The surface this nanobody covers is a mostly helical face, edged by loops and a short stretch of strand, where charged and hydrophobic side chains lie side by side. It belongs to the NifU N-terminal domain-containing protein of the NIF FeS cluster assembly system from Candidatus Sungbacteria. All structures and outcomes here are computed, and none has been tested in the lab.

Target: MTLYRQEIIERYRFPRYKGVIKNPHAQAEKINSFCGDEIALFLRLNDEKSQVAEARFDGQGCALMTASADILCEAVQGKTSDDLRKFSAEDLLQIYGEAPSPGRLKCLLLPYEALKSATTLL

Starting nanobody: QVQLQESGGGLVQAGGSLRLSCAASGSILGIFEMDWDRQAPGKQRELVATILEGGSTYYADSVKGRFTISRDNAKNTVYLQMNSLKPEDTAVYYCNASILTPSGKSYDYWGQGTQVTVSS

Structure prediction before any mutation:
């Protein structure tokens, strides 16, 4: 699908949410054991601990993984812990419009799986 | 420790059917995607089918319309129904899953594989 191609390139080159949160409320890592792509995802809640105040990611990987992570960090702004627990892989795929090939699917899902891991720590 | 165990392989005539099963056991908080891969002699391992925790499915072109992946989340089990089997489907079939453990980390796990042989 070419619809996201330019956005993937832009987010890969100029991600808005790449970085580390020094004192996050939760963080998690995932490594793709097939290709070695790595992601770390960081969450900080607001003072009331009711909503995500900041989400950031760091890591190294393909353009699709990086764009997915940047879009995901944007999408979770303001979400409650319950919203994060209910967020599904299918919800992420709806943001992208369609699933990529099976091989590229793992790159797309790596940041989502890190998010779900971090959410268990809230 | 988390383990994946495949079953249901065997020898079948071309045009026949088999159903593979793979059960995950151990300390599991959740399972993201579950996959079936296969590896024929002298070939690279190929992704055959994927099913997400919500039930969405994805297939390699070579098996679309013939194979159906499904999962039972209560049993942590994935299935592969293989219909209209061809000799080129002969391979060792591996179960793979991305599994969230109590540590808060997720890992990729593999079964040991089950042989499927399709005779002419």
């Amino acid at each position: 699908m070419t619809l996201y191609r330019q956005e993937i390139i832009e987010r890969y080159r100029f991600p808005r949410y790449k970085g580390v949160i020094k004192n996050p409320h939760a963080q998690a890592e995932k490594i793709n054991s097939f290709c070695g792509d790595e992601i770390a995802l960081f969450l900080r809640l607001n003072d009331e601990k009711s909503q995500v105040a900041e989400a950031r990611f760091d890591g190294q990987g393909c353009a699709l993984m990086t764009a997915s992570a940047d879009i995901l960090c944007e999408a979770v702004q303001g979400k409650t812990s319950d919203d994060l627990r209910k967020f599904s892989a299918e919800d992420l795929l709806q943001i992208y419009g369609e699933a990529p090939s099976p091989g590229r699917l793992k790159c797309l899902l790596l940041p989502y799986e890190a998010l779900k891991s971090a959410t268990t720590l809230l | 420790q988390v383990q994946l165990q495949e079953s249901g392989g065997g020898l079948v005539q071309a045009g026949g059917s088999l159903r593979l099963s793979c059960a995950a056991s151990g300390s599991i908080l959740g399972i993201f995607e579950m996959d079936w891969d296969r590896q024929a002699p002298g070939k690279q391992r190929e992704l055959v089918a994927t099913i997400l925790e919500g039930g969405s499915t994805y297939y390699a072109d070579s098996v679309k319309g013939r194979f159906t992946i499904s999962r039972d989340n209560a049993k942590n089990t994935v299935y592969l129904q293989m219909n209209s089997l061809k000799p080129e489907d002969t391979a060792v079939y591996y179960c793979n899953a991305s599994i969230l453990t109590p540590s808060g980390k997720s890992y990729d796990y593999w079964g040991q594989g089950t042989q499927v042989t399709v005779s002419s």

Numbering is sequential along each chain, with no antibody scheme. Every swap is in the binder, and each variant is built on and compared with the reference, the best design up to that point.

## Phe32Arg

Under Phe32Arg, predicted affinity moves sharply downward. In CDR1, Phe32 rests against target Tyr112, Glu113 and Lys116. The variant cannot be placed reliably, but a positive charge beside Lys116 is plausibly a poor substitute for a hydrophobic ring.

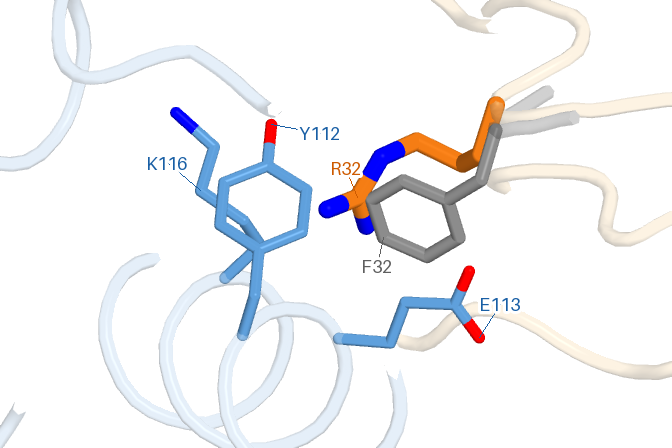
Phe32Arg laid onto the reference pose by target Tyr112, Glu113 and Lys116, with the old side chain gray, the new one orange and target residues blue. In every panel, a dashed line is a polar contact in that particular model; only those that persist from model to model count as bonds in the text.

## Gly104Tyr

The binder is modified through Gly104Tyr, and its expected affinity falls steeply. Gly104 in CDR3 only grazes target Ser117 and Thr120, and no dependable pose emerges with tyrosine. The loop may need glycine's flexibility or small size.

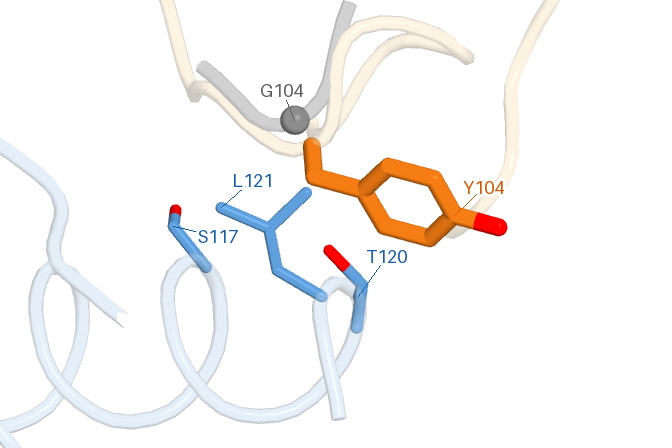
Gly104Tyr laid onto the reference pose near target Ser117, Thr120 and Leu121.

## Gly30Gln+Phe32Leu

What is modelled here is Gly30Gln+Phe32Leu, and it appears to enhance binding. In CDR1, Gln30 brushes target Lys116, where glycine had no steady contact. Leu32 gives up target Tyr112 but stays against Glu113 and Lys116, whose carbon stems can suit an aliphatic partner. In the framework, binder Arg45 and Leu47 gain contact with target Phe34, and Leu47 also with Lys106. Neither swap can be credited alone, and both enter the reference.

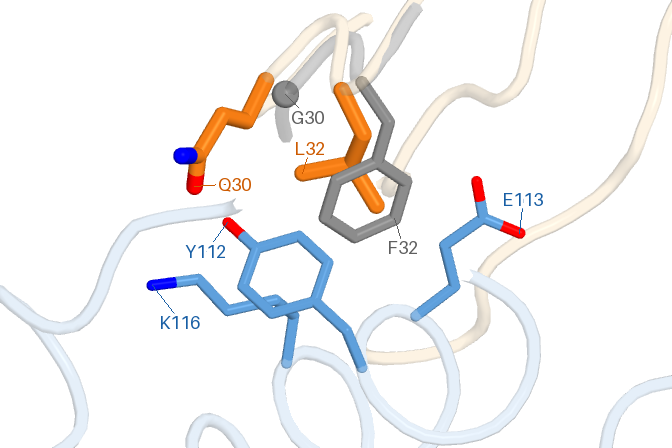
Gly30Gln+Phe32Leu with target Tyr112, Glu113 and Lys116.

## Asp108Trp

Asp108Trp is evaluated, and the result is a far looser predicted binder than the reference. Asp108 in CDR3 forms a salt bridge with target Lys30 and hydrogen-bonds to the backbone and side chain of target Ser33, despite the like charge of nearby Glu113. The variant has no trustworthy pose, probably because a bulky indole cannot replace the carboxylate in this polar network.

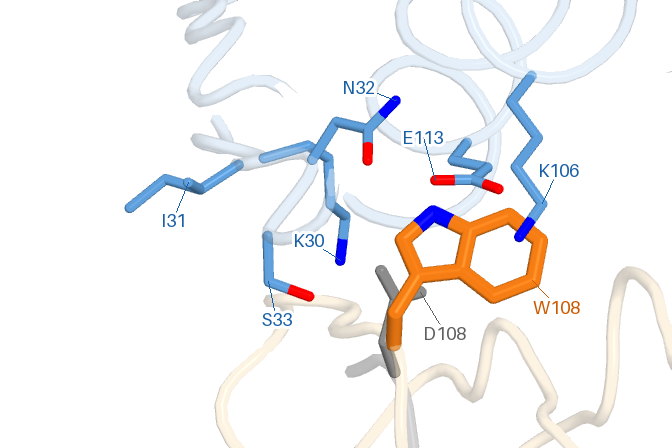
Asp108Trp among target Lys30, Ser33, Lys106 and Glu113.

## Leu32Arg+Leu52Trp

Leu32Arg+Leu52Trp should come out far behind the reference in predicted binding. Leu32 lies against target Glu113 and Lys116, and Leu52 in CDR2 against Glu90; the variant's placement is uncertain. Arginine at binder position 32 has already fared badly alone, so the effect of the tryptophan cannot be separated out.

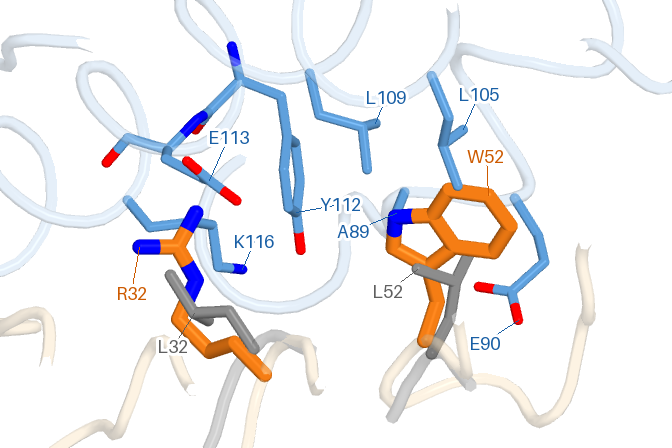
Leu32Arg+Leu52Trp laid onto the reference pose near target Glu90, Leu109, Glu113 and Lys116.

## Ser98Thr+Ser103Gly

The Ser98Thr+Ser103Gly variant is predicted to engage the target less strongly than the reference. In CDR3, Ser98 hydrogen-bonds to target Lys30 and Glu113, whereas Thr98 merely leans on Glu113. Gly103 loses serine's faint touch on target Leu121. Binder Leu52 gains target Leu109, but Tyr58 leaves target Leu93 and Asp108 loses its bond to the target Ser33 backbone. Threonine's extra methyl may disturb the polar network, though either swap could be responsible.

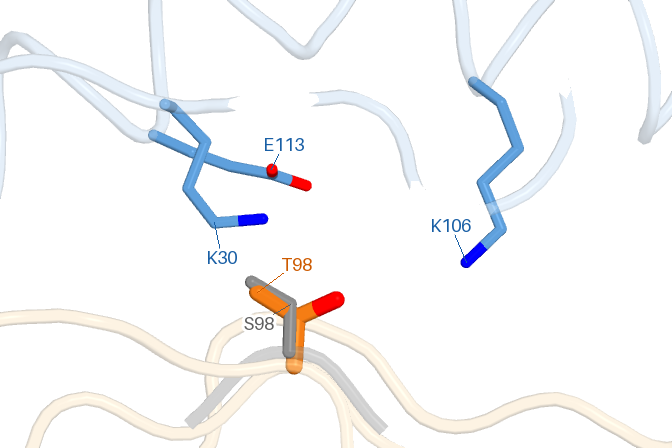
Ser98Thr with target Lys30, Lys106 and Glu113.

## Gly55Asp+Ser56Arg

Under Gly55Asp+Ser56Arg, computed affinity drops a long way. In CDR2, Gly55 skims target Glu90, while Ser56 hydrogen-bonds to it through both backbone and hydroxyl. The variant finds no credible pose. Aspartate may be repelled by Glu90, and arginine, though opposite in charge, may be too long to reproduce serine's close bonds.

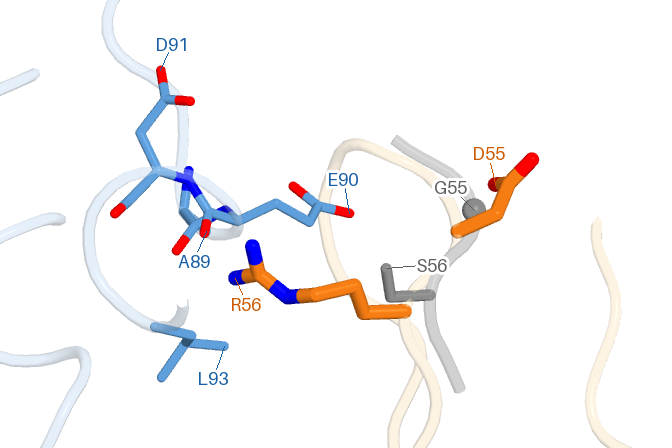
Gly55Asp+Ser56Arg laid onto the reference pose near target Ala89, Glu90 and Asp91.

## Gly54Arg+Ser56Thr+Tyr58Ala

With CDR2 modified through Gly54Arg+Ser56Thr+Tyr58Ala, predicted affinity rises. Where Gly54 hardly reaches target Glu90, Arg54 lies along Ser88 and Glu90 and hydrogen-bonds to Ser88 and the Lys86 backbone. Thr56 keeps a hydroxyl and preserves serine's bonds to Glu90. Ala58 trades tyrosine's contacts with target Leu93, Ala99, Pro100 and Leu105 for one with Pro102. Binder Leu52 also gains target Leu109, and binder Leu100 gains Lys116. Arginine's reach may contribute, but no swap is isolated. All three carry forward into the reference.

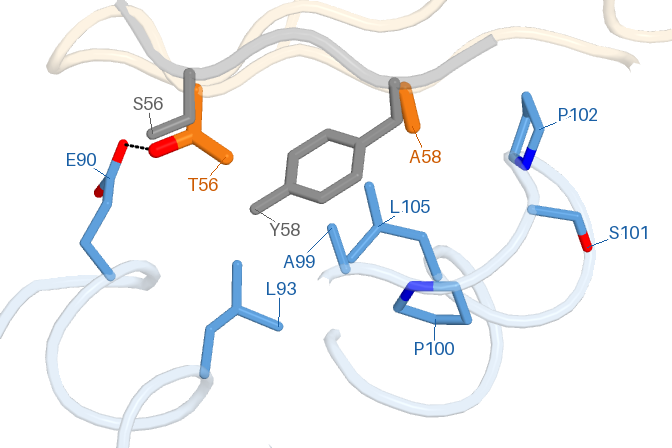
Ser56Thr and Tyr58Ala with target Glu90, Leu93, Pro102 and Leu105.

## Leu52Tyr

Modelled on its own, Leu52Tyr appears to impair binding severely. Leu52 now nestles against target Glu90, Leu105 and Leu109, and tyrosine leaves the complex without a reliable pose. This largely hydrophobic spot seems too tight for a large aromatic ring, which also fits the earlier tryptophan variant.

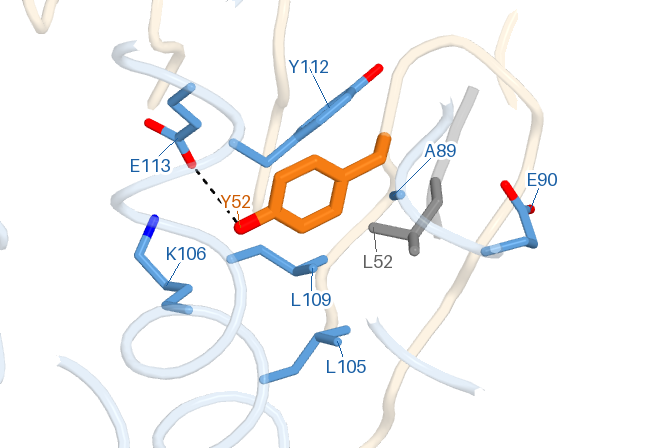
Leu52Tyr near target Glu90, Leu105 and Leu109.

## Thr50Ile+Leu52Ile+Gly55Arg

Thr50Ile+Leu52Ile+Gly55Arg, all in CDR2, gives a looser predicted binder than the reference. Ile50 extends threonine's contact with target Leu105 to Pro102 and Lys106. Ile52 keeps target Leu105 and Leu109 but loses Glu90, and Arg55 finds no steady partner where glycine grazed Glu90. Binder Glu53 gains bonds to target Tyr112 and the Ala89 backbone, while Arg54 loses its hold on Ser88 and its packing against Glu90. The loosening around Glu90 may outweigh the added hydrophobic contact.

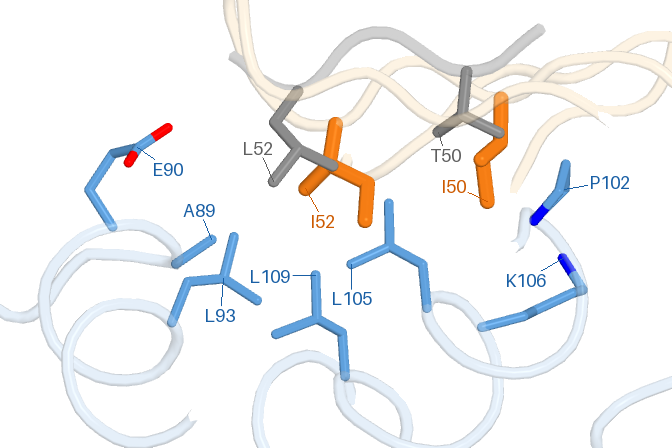
Thr50Ile and Leu52Ile with target Glu90, Pro102, Leu105, Lys106 and Leu109.

## Glu33Asn+Ser98Leu+Leu100Ser

Glu33Asn+Ser98Leu+Leu100Ser is expected to bind far more weakly than the reference. In CDR1, Asn33 gives up glutamate's salt bridge with target Lys106 and only brushes Leu109 and Glu113. In CDR3, Leu98 touches Glu113 but cannot make serine's hydrogen bonds to it or to target Lys30, and Ser100 loses leucine's packing on target Lys116 and Ser117. New contacts, including a salt bridge from binder Arg54 to target Asp91, apparently cannot offset these combined losses.

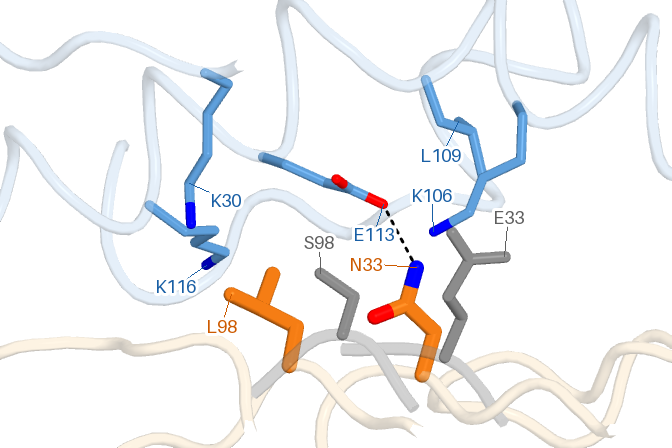
Glu33Asn and Ser98Leu with target Lys30, Lys106, Leu109 and Glu113.

## Thr56Asn+Gly104Ser

The Thr56Asn+Gly104Ser variant engages the target much less strongly in the model. Asn56 still touches target Glu90 but lacks threonine's hydrogen bonds to it. Ser104 exchanges glycine's backbone bond to target Ser117 for a bond to Thr120 and contact with Leu121, and binder Leu100 slips off target Lys116. Either lost anchor could explain the drop.

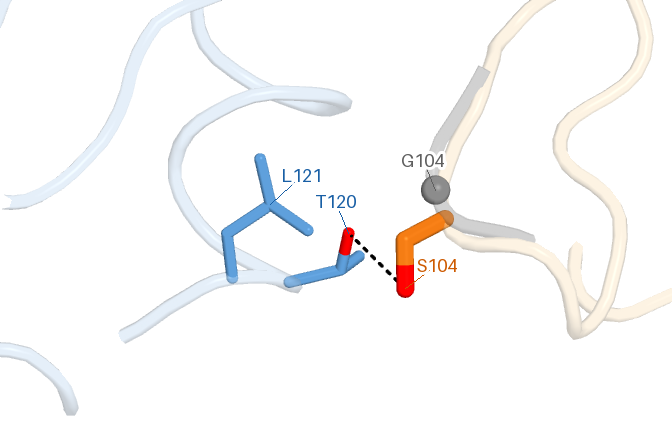
Gly104Ser with target Thr120 and Leu121.

## Gly104Glu+Tyr107Asp

Under Gly104Glu+Tyr107Asp, predicted affinity moves far downward. Glu104 loses the backbone bond to target Ser117 and makes no steady contact, while Asp107, like tyrosine, only skirts target Lys30. Binder Leu100 gains target Thr120, but Ser106 leaves target Lys30 and Asp108 loosens its hold on target Ser33. Tyrosine, serine and glutamate at binder position 104 all accompany large losses, suggesting that CDR3 needs glycine there, though only tyrosine is tested alone.

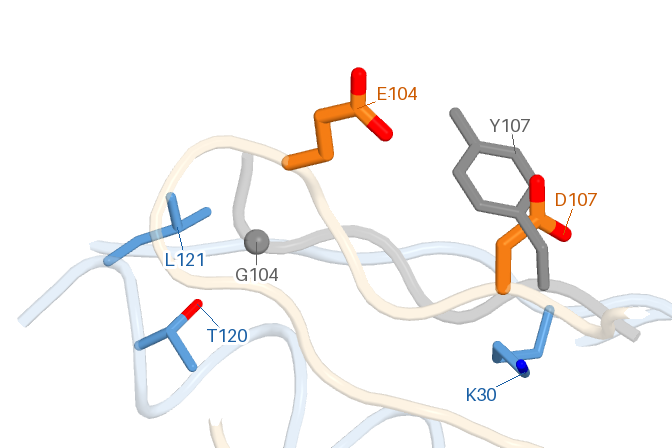
Gly104Glu+Tyr107Asp with target Lys30, Thr120 and Leu121.

## Arg54Phe+Gly55His

When the binder is modified through Arg54Phe+Gly55His, its computed affinity falls heavily, and no convincing pose remains. Phenylalanine cannot supply Arg54's hydrogen bonds to target Ser88 and the Lys86 backbone. Histidine adds bulk where Gly55 passes target Glu90. The CDR2 turn may depend on that glycine, although it is never swapped alone.

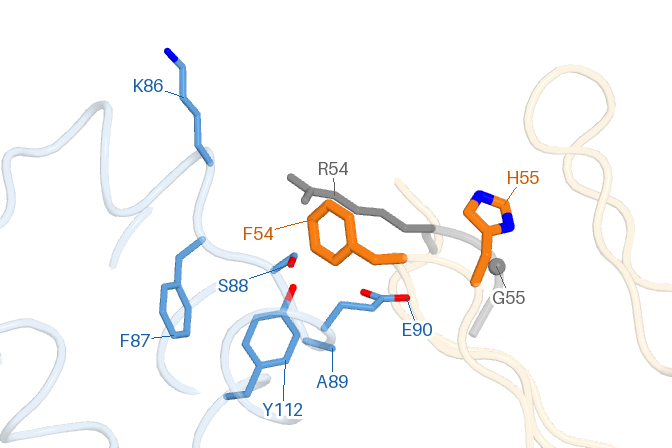
Arg54Phe+Gly55His laid onto the reference pose near target Lys86, Ser88 and Glu90.

## Asp35Met

Asp35Met is modelled next, and it appears to strengthen binding. At the end of CDR1, Asp35 forms a salt bridge with target Lys106, which Met35 only grazes. Binder Leu47 also loses contact with that lysine, but Asp108 gains a salt bridge to it. With binder Glu33 also serving Lys106, Asp35 may be redundant, and removing it could ease crowding among acidic groups. The swap joins the reference.

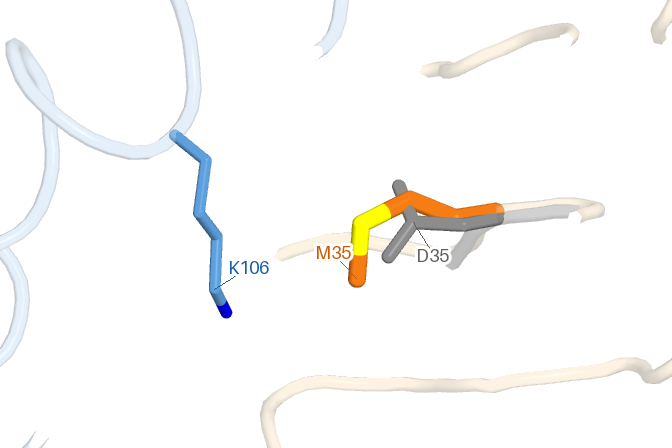
Asp35Met beside target Lys106.

## Glu33Tyr

Glu33Tyr yields about as tight a predicted binder as the reference. Glu33 pairs with target Lys106 but sits near the like-charged Glu113. Tyr33 hydrogen-bonds to both and lies against Leu109 and Glu113. Binder Met35 settles onto Lys106, while Leu52 loses target Leu109 and Ser98 loses its bond to target Lys30. The gains and losses seem to cancel, and the reference keeps Glu33.

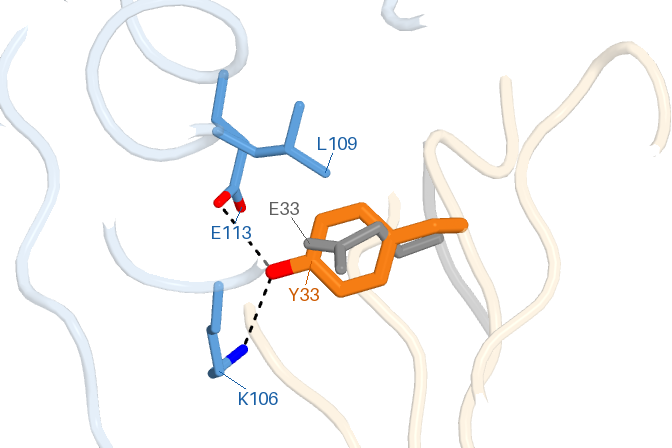
Glu33Tyr with target Lys106, Leu109 and Glu113.

## What the target wants

The best design overall carries Gly30Gln+Phe32Leu+Asp35Met+Gly54Arg+Ser56Thr+Tyr58Ala. Its interface is modelled with confidence, and its predicted binding is far stronger than that of the starting nanobody.

Final nanobody: QVQLQESGGGLVQAGGSLRLSCAASGSILQILEMMWDRQAPGKQRELVATILERGTTAYADSVKGRFTISRDNAKNTVYLQMNSLKPEDTAVYYCNASILTPSGKSYDYWGQGTQVTVSS

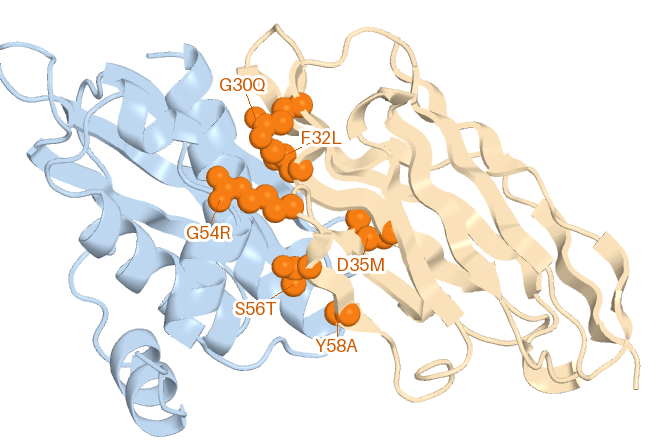
The final complex, with the target pale blue, the binder pale orange and the side chains that differ from the start as orange spheres.

The predictions favor compact polar side chains at the target's charged anchors: aspartate at binder position 108 for target Lys30, Ser33 and Lys106, serine at 98 for Lys30 and Glu113, and threonine or serine at 56 for Glu90. Arginine at binder position 54 appears to suit target Ser88 and Glu90. Binder position 33 needs to reach Lys106, which glutamate and tyrosine do about equally well, while methionine is preferred to another acid at 35.

Between these anchors, the models favor moderate hydrophobic bulk: binder Leu32 against target Glu113 and Lys116, Leu52 against Glu90 and Leu109, and Leu100 against Lys116 and Ser117. Framework Leu47 and Trp110 cover target Phe34, though neither is varied.

They argue against arginine at binder position 32, large aromatics at 52 or 108, and replacing Gly104 or, less certainly, Gly55. Several of these preferences rest on combined swaps, but across the variants, added contacts seldom make up for disturbing the hydrogen bonds to target Lys30, Ser33, Glu90 and Ser117.